# A nanobody against a DUF2383 domain-containing protein

The target is a DUF2383 domain-containing protein from Desulfuromonadales.

Target sequence: MTDQVKACFTFDAACDAAIEMETQIYKLFLGAIRIVKDKAANEILQEAATVRLGIKQKLEMAALRGGIDEQEIQGAVRVMNLAHSIRCCDLQQINAKADNRKALAFAIQMSKNALEFYRGMSDQCSGAPMAKLFSSLGDDQTRYLQQLEDTYEKHFLPEG

Starting nanobody, numbered sequentially rather than by an antibody scheme: EVQLVESGGGLVQPGGSLRLSCAASGYTSFIQATGWYRQAPGKGREFVAAISKLGLIEYADSVKGRFTISRDNSKNTVYLQMNSLRAEDTAVYYCAALVWRSSIETYWGQGTQVTVSS

Modelled complex:
């Protein structure tokens, strides 16, 4: 199974896909922040949104830097359905009555969805310039996710 | 469209300083990051420094501690303060801006010459 030629996005296309995903996740957090009334829950959502915005900025900086380095993966672009690569919205409803537990669970799920995207892109694009970027972002997300899960376990065990 | 105009280049002695400016016009609210690049004769362009819309800053290792990037949003201008200049800093310096509305678009200035005489 390891011998197959992998199709991969160009560096710019991969950055576009990641920026679009982070934009969608950020918009979900902004929507939640607007409707959630509990102050502590809202603060959890705002912190999580700030993390997503930071990742988006890192992607934008990387896209700017990579525009000079010339992408070597030509013509191998496969069309990925960006709108369907993440199934975040239909399972991640949050309402005005959400408490800290639900806010934190929401943040955890969004981080897991993003991590799957970065790991998938890194694996699919092994050896390409974006693979190193996405692996690094995946490592950062793994650490962040661990922090969220530790907080959840400390304050809300068991999940039931 | 975004247009970028660099200025502030010139001739300077080793150890001297210059301040480059990159003035942006057009659809500047869509700029997500602005950076400085340089190209010495016979070499490819290399990254120097960049600043994102929300303030994330990155430098090439070769210029850390000597160069400072900053931004004045009221003037839509990004600056590169270059101190402790060396002969190897001699290059044409280009400004580039990344715009994102639904896809990446990168815009470049025409460049400004920096010459460090040694």

All structures and outcomes here are computed rather than measured, so every verdict on binding is a prediction from a modelled interface.

## 1. W100R, S102D and E105K

Problem: How do the CDR3 swaps W100R, S102D and E105K affect the predicted favourability of binding?

Solution: It goes up, and this variant becomes the incumbent, the design that subsequent swaps build on. The binder's W100 hydrogen-bonds to target D16 and packs against I19 and E20. R100 keeps the I19 contact and forms salt bridges with both acids, a natural pairing for arginine. Binder positions 102 and 105 make no lasting contact before or after. Binder I104 loses target C15 and I19 and its backbone hydrogen bond to D16. Since the three swaps arrive together, none can be given the credit.

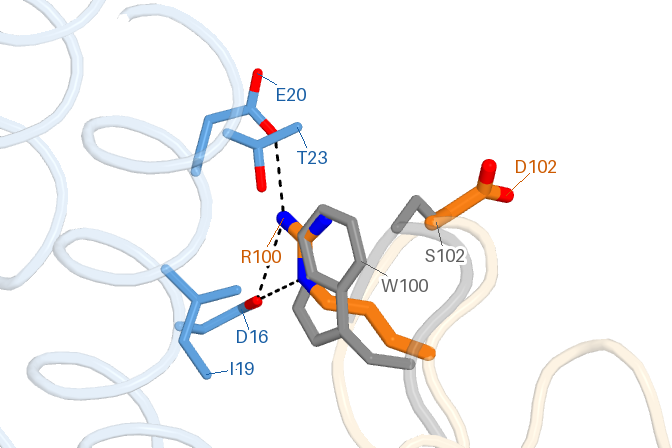
W100R and S102D near target D16, I19 and E20, with old side chains in gray, new ones in orange and target residues in blue. Each close-up shows one of several predicted models, with close polar atoms joined by dashes; the text counts only contacts that most of the models share.

## 2. L54D

Problem: Hypothetically, would L54D in CDR2 make this nanobody worse or better at binding?

Solution: Worse, by prediction, so the incumbent stays. The binder's L54 rests against L53 and Q57 on a target helix. Aspartate still touches Q57 and adds a hydrogen bond to it, but lets go of L53, and binder S52 loses its own bond to Q57. The variant seems to give up a hydrophobic contact merely to exchange one hydrogen bond for another.

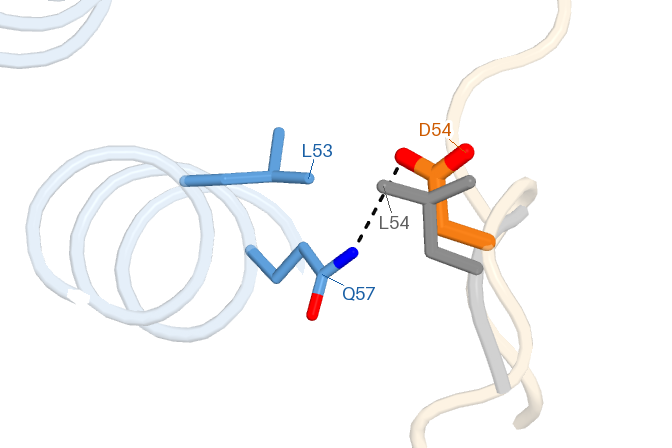
L54D beside target L53 and Q57.

## 3. E58W

Problem: Would E58W in CDR2 likely compromise the binder's hold on the target?

Solution: Yes, the predicted hold is much weaker, and the swap is dropped. The binder's E58 lies against target M61 and forms a salt bridge with R65. The tryptophan variant cannot be placed reliably on the target, so there are no new contacts to read. Lost charge and added bulk are both plausible causes.

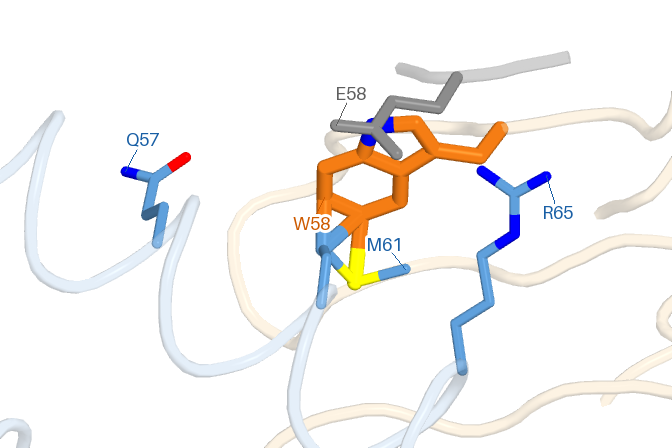
E58W with target Q57, M61 and R65.

## 4. E58L

Problem: Would ordering E58L give me a better binder than I have now?

Solution: No, it is expected to be far worse. Leucine preserves the binder's packing against target M61 but cannot pair with R65. Because it is much closer to glutamate in size than tryptophan is, the missing salt bridge looks a likelier explanation than crowding. The incumbent keeps E58.

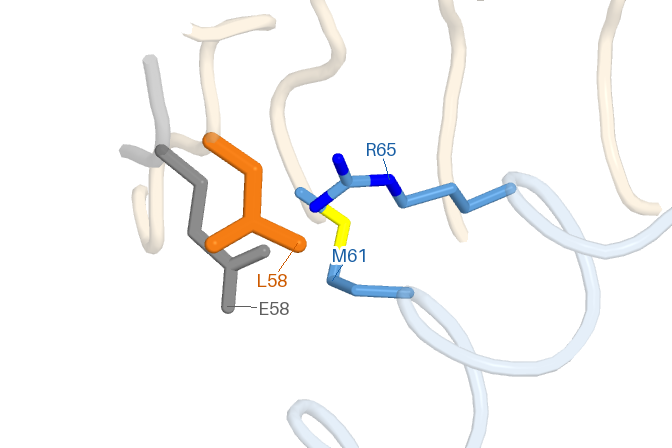
E58L next to target M61 and R65.

## 5. R100D

Problem: What does R100D in CDR3 do to the computed favourability of binding?

Solution: It is essentially unaffected, and R100 stays. Aspartate forfeits the salt bridges to target D16 and E20 and the packing on I19, and sits near the like charge of target E60. Elsewhere, binder L54 and I104 gain backbone hydrogen bonds to target Q57 and D16 respectively, while L56 stops packing on Q57 and I104 on D12. The new bonds may compensate, but a tolerated charge reversal suggests that the arginine's salt bridges are dispensable.

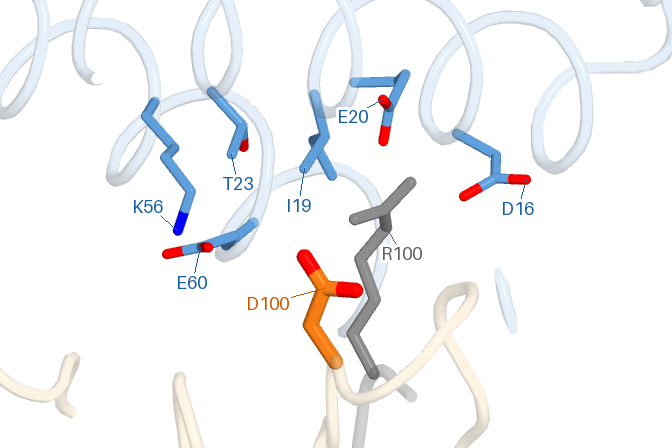
R100D among target D16, I19, E20 and E60.

## 6. E58Y

Problem: In principle, would E58Y leave the nanobody binding worse or better?

Solution: Far worse, the model predicts, and the incumbent stands. Tyrosine touches target M61, as glutamate does, but the salt bridge to R65 disappears and binder S52 comes away from M61. An aromatic ring can sometimes stack against arginine, yet no such contact appears here to replace the charge pair.

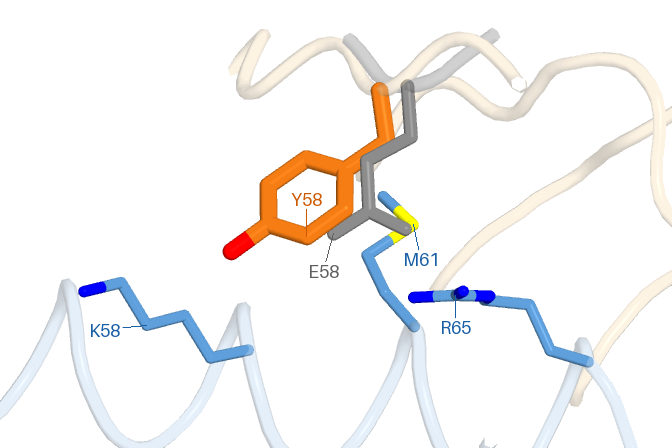
E58Y with target K58, M61 and R65.

## 7. E58V

Problem: Is E58V likely to loosen the binder's grip?

Solution: Yes, a severe loosening is predicted, so E58 remains. Valine still reaches target M61 but offers R65 no partner, and binder L56 loses its M61 contact. With small, medium and large uncharged replacements all faring badly, the common cause appears to be the absent carboxylate.

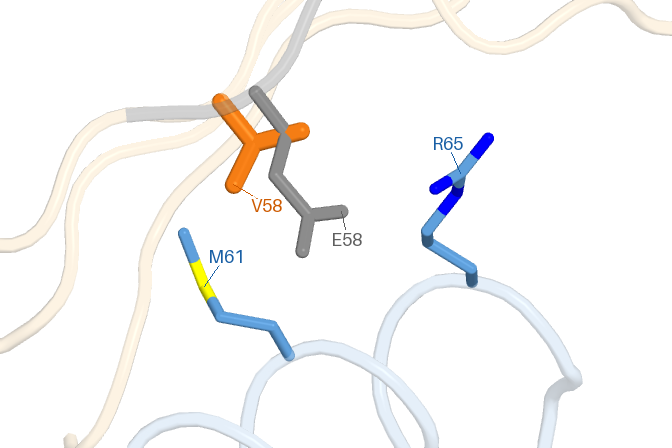
E58V beside target M61 and R65.

## 8. I104Y

Problem: If I order I104Y, a CDR3 swap, do I get a better binder?

Solution: No, the prediction is for a worse one, and I104 is kept. The isoleucine packs against target D12 and D16, whereas tyrosine lies against I19 and E60 and hydrogen-bonds to E60. Binder L54 also gains a backbone bond to target Q57. However, binder L98 loses target A63, and R100 loses I19 and its salt bridge to D16. The large ring may win its contacts by displacing its CDR3 neighbours.

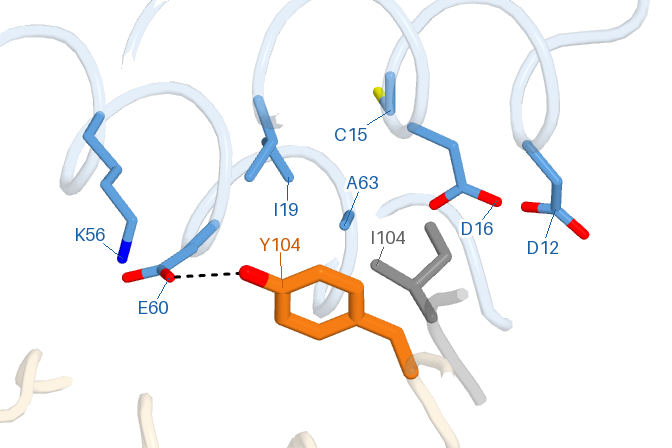
I104Y among target D12, D16, I19, E60 and A63.

## 9. A50H, S52L and S103N

Problem: How does the modelled favourability of binding respond to A50H and S52L in CDR2, with S103N in CDR3?

Solution: It falls sharply, and all three are discarded. In the incumbent, A50 and S52 sit against target M61, S52 hydrogen-bonds to Q57, and S103 only grazes D16. The variant yields no trustworthy bound arrangement. Two larger side chains could crowd M61, and leucine has no hydroxyl for Q57, but the blame cannot be assigned to any one swap.

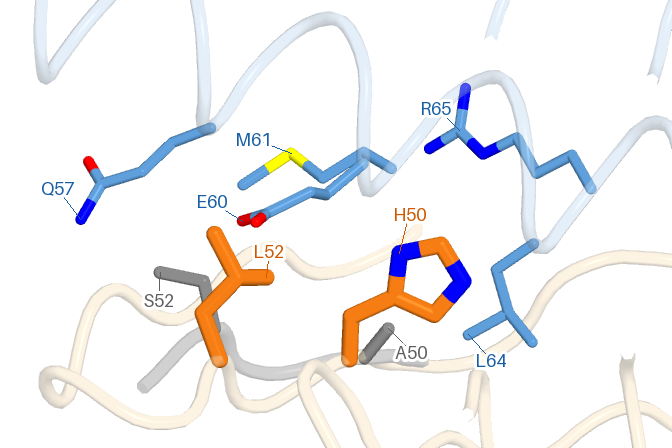
S52L and A50H near target Q57, M61 and L64.

## 10. F30Y

Problem: Supposing F30Y is made in CDR1, would binding be worse or better?

Solution: Neither, according to the prediction, so the incumbent keeps F30. Neither ring makes sustained contact with the target, which probably leaves the added hydroxyl with nothing to contribute.

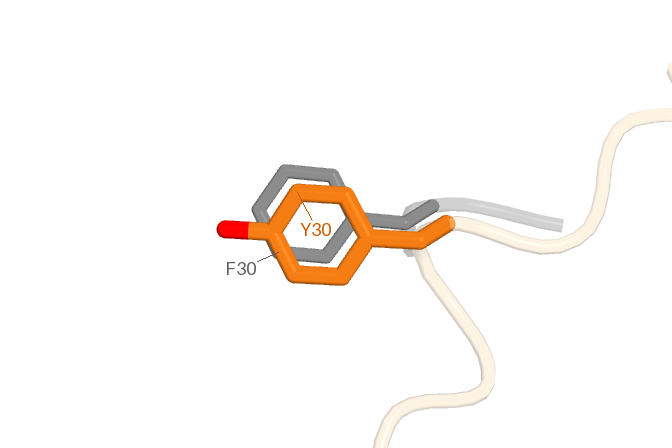
F30Y, with no target residue close enough to be drawn.

## 11. I51T, S52N and L56I

Problem: Would the CDR2 swaps I51T, S52N and L56I likely undermine the binder's hold?

Solution: Yes, the expected hold is far weaker, and the incumbent is unchanged. Binder position 51 just brushes target M61 either way. N52 keeps the packing on M61 but lacks serine's hydrogen bond to Q57. L56 spans target Q57, K58 and M61, while I56, branching closer to the backbone, reaches only Q57. Binder I104 regains its backbone bond to target D16. The thinner CDR2 contact plausibly explains the decline, though the swaps' effects cannot be separated.

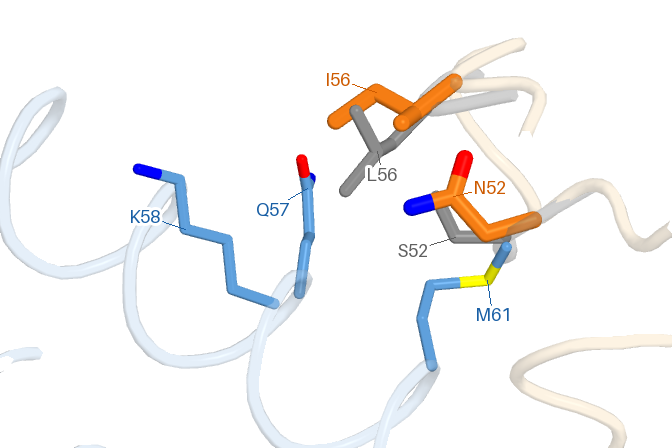
L56I and S52N against target Q57, K58 and M61.

## 12. Q32A

Problem: Would ordering Q32A in CDR1 get me an improved binder?

Solution: No, the model expects an equivalent one, and Q32 stays. Both glutamine and alanine pack against target E60. That contact apparently needs neither the length nor the amide of the binder's glutamine.

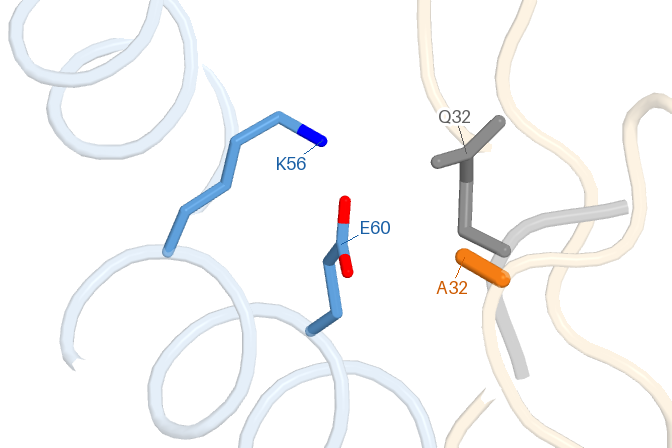
Q32A near target K56 and E60.

## 13. A96M

Problem: How is the predicted favourability of binding affected by A96M at the base of CDR3?

Solution: It drops steeply, so A96 is retained. The alanine is only just in reach of target L64, and methionine packs against it. Binder F47 and A50 also pick up L64, and Q32 gains a hydrogen bond to target K56. Meanwhile binder L98 loses L64 and I104 loses target D12. The longer side chain may push L98 out of place, with the added contacts reflecting a shifted, poorer fit.

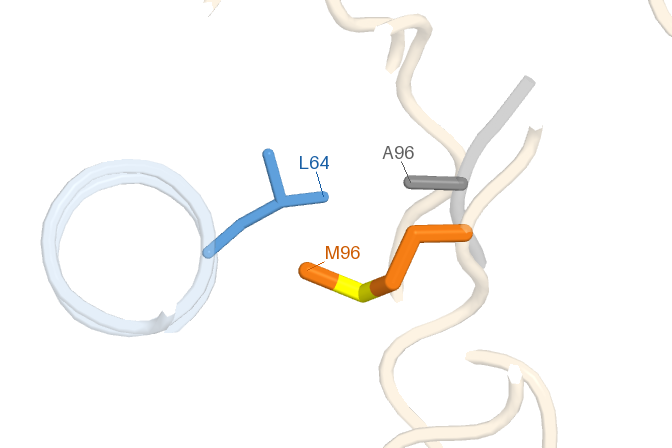
A96M beside target L64.

## 14. L98V

Problem: Hypothetically, would L98V in CDR3 worsen or improve binding?

Solution: It is predicted to worsen it greatly, and the incumbent keeps L98. The leucine covers target E60, A63 and L64, about a turn of helix. Valine, one carbon shorter, touches only L64, and a new contact between binder I104 and target C15 does not make up the difference. This spot seems to require reach as well as hydrophobicity.

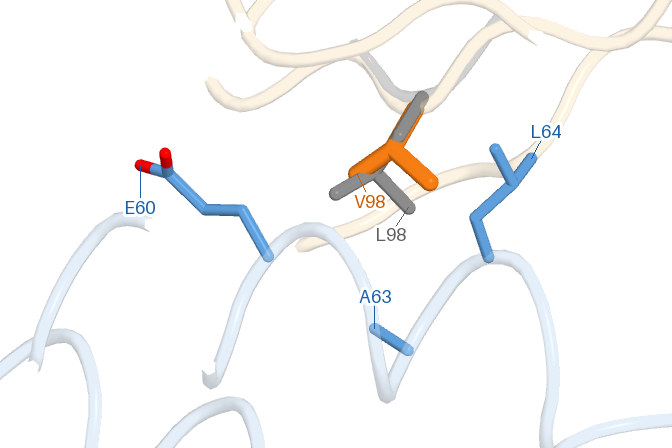
L98V facing target E60, A63 and L64.

## 15. Q32H, E58M and I104K

Problem: Would Q32H, E58M and I104K, one in each CDR, likely weaken the binder's hold?

Solution: Yes, drastically in the prediction, and none is carried forward. The incumbent's Q32 touches target E60, its E58 engages M61 and R65, and its I104 lies on D12 and D16. Lysine might seem suited to those two acids, but the model finds no dependable placement for the variant. Removing E58 could be enough, judging from the single swaps there, although the other two may contribute.

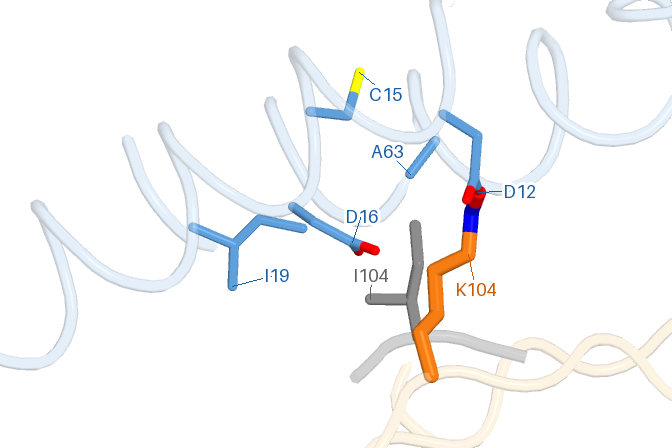
I104K near target D12, C15, D16 and I19.

## 16. R100N

Problem: Would I have a better binder if I ordered R100N?

Solution: No, it is predicted to be about as good, so R100 remains. Asparagine gives up the salt bridges to target D16 and E20 and scarcely reaches I19. Binder A33 gains a contact with target L64, and I104 recovers its backbone hydrogen bond to D16, as it does with R100D. Positive, negative and neutral residues thus fare alike at position 100, perhaps because that backbone bond offsets the lost charge pairs.

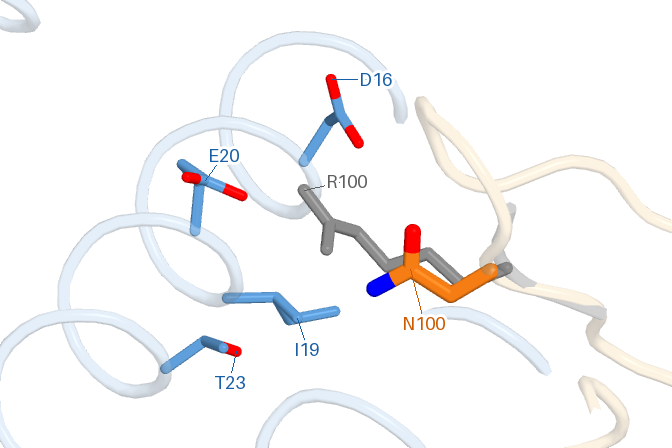
R100N with target D16, I19 and E20.

## 17. E58Q, L98R and S103E

Problem: What happens to the computed favourability of binding with E58Q, L98R and S103E?

Solution: It goes down a long way, and the incumbent holds. The binder's Q58 keeps target M61 but has no salt bridge to R65. R98 still packs on target A63 and L64 and adds salt bridges to D12 and E60. E103 loses serine's faint contact with target D16, and binder I104 leaves D12. Neutralising position 58 is a likely contributor, but this combination cannot show whether R98 alone helps or harms.

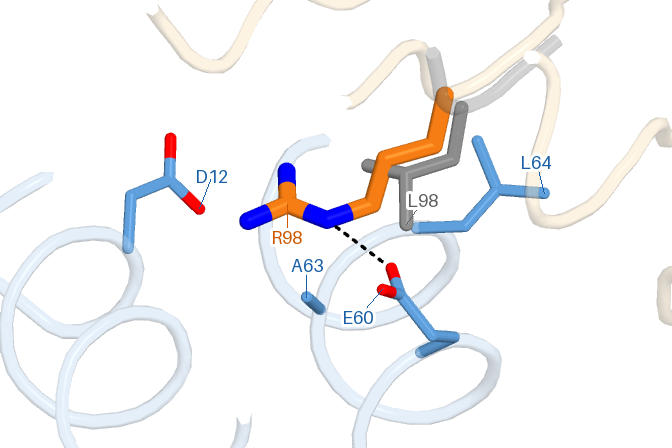
L98R among target D12, E60, A63 and L64.

## 18. S52T

Problem: In theory, would S52T in CDR2 make the nanobody a worse or a better binder?

Solution: Better, the model predicts, and this variant becomes the incumbent. Threonine preserves serine's hydrogen bond to target Q57 and its packing on M61, while binder L56 gains a backbone hydrogen bond to Q57. The extra methyl group may steady the loop against the helix without sacrificing the hydroxyl.

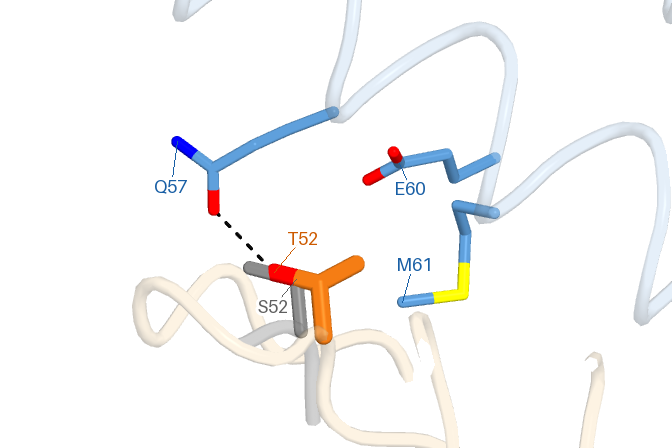
S52T beside target Q57, E60 and M61.

## The final design

The best design overall carries S52T, W100R, S102D and E105K. It is predicted to bind far better than the starting nanobody, with moderate confidence in the modelled interface.

Final sequence: EVQLVESGGGLVQPGGSLRLSCAASGYTSFIQATGWYRQAPGKGREFVAAITKLGLIEYADSVKGRFTISRDNSKNTVYLQMNSLRAEDTAVYYCAALVRRDSIKTYWGQGTQVTVSS

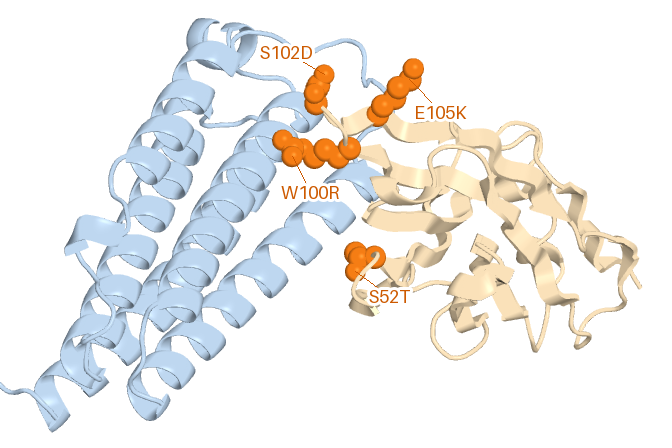
The whole final complex, with the target in pale blue, the binder in pale orange and side chains that differ from the start as orange spheres.

## What this target wants from a binder

The predictions favour a close fit along the target helix from L53 to R65. The clearest preference is for glutamate at binder position 58, opposite target R65, since every variant lacking it fares far worse. Leucine at binder position 98 covers target E60, A63 and L64, and appears to need a small neighbour such as A96.

In CDR2, the predictions favour threonine at 52, a compact hydroxyl-bearing residue that bonds to target Q57 and touches M61. Leucine suits 54, against target L53, and is retained at 56, across Q57, K58 and M61. Binder A50 also touches M61, while framework Y37, F47 and W108 meet target L64, R65 and I68, although these framework positions are untested.

On the target's other contacted helix, isoleucine at binder position 104, over D12 and D16, is preferred to tyrosine. Binder position 100 accepts arginine, aspartate or asparagine, and the single swaps at 30 and 32 make little difference.

The changes to avoid, on these predictions, are removing the charge at binder position 58, shortening 98, putting an acid at 54, and adding bulk at 96 or 104, even when that bulk brings new contacts.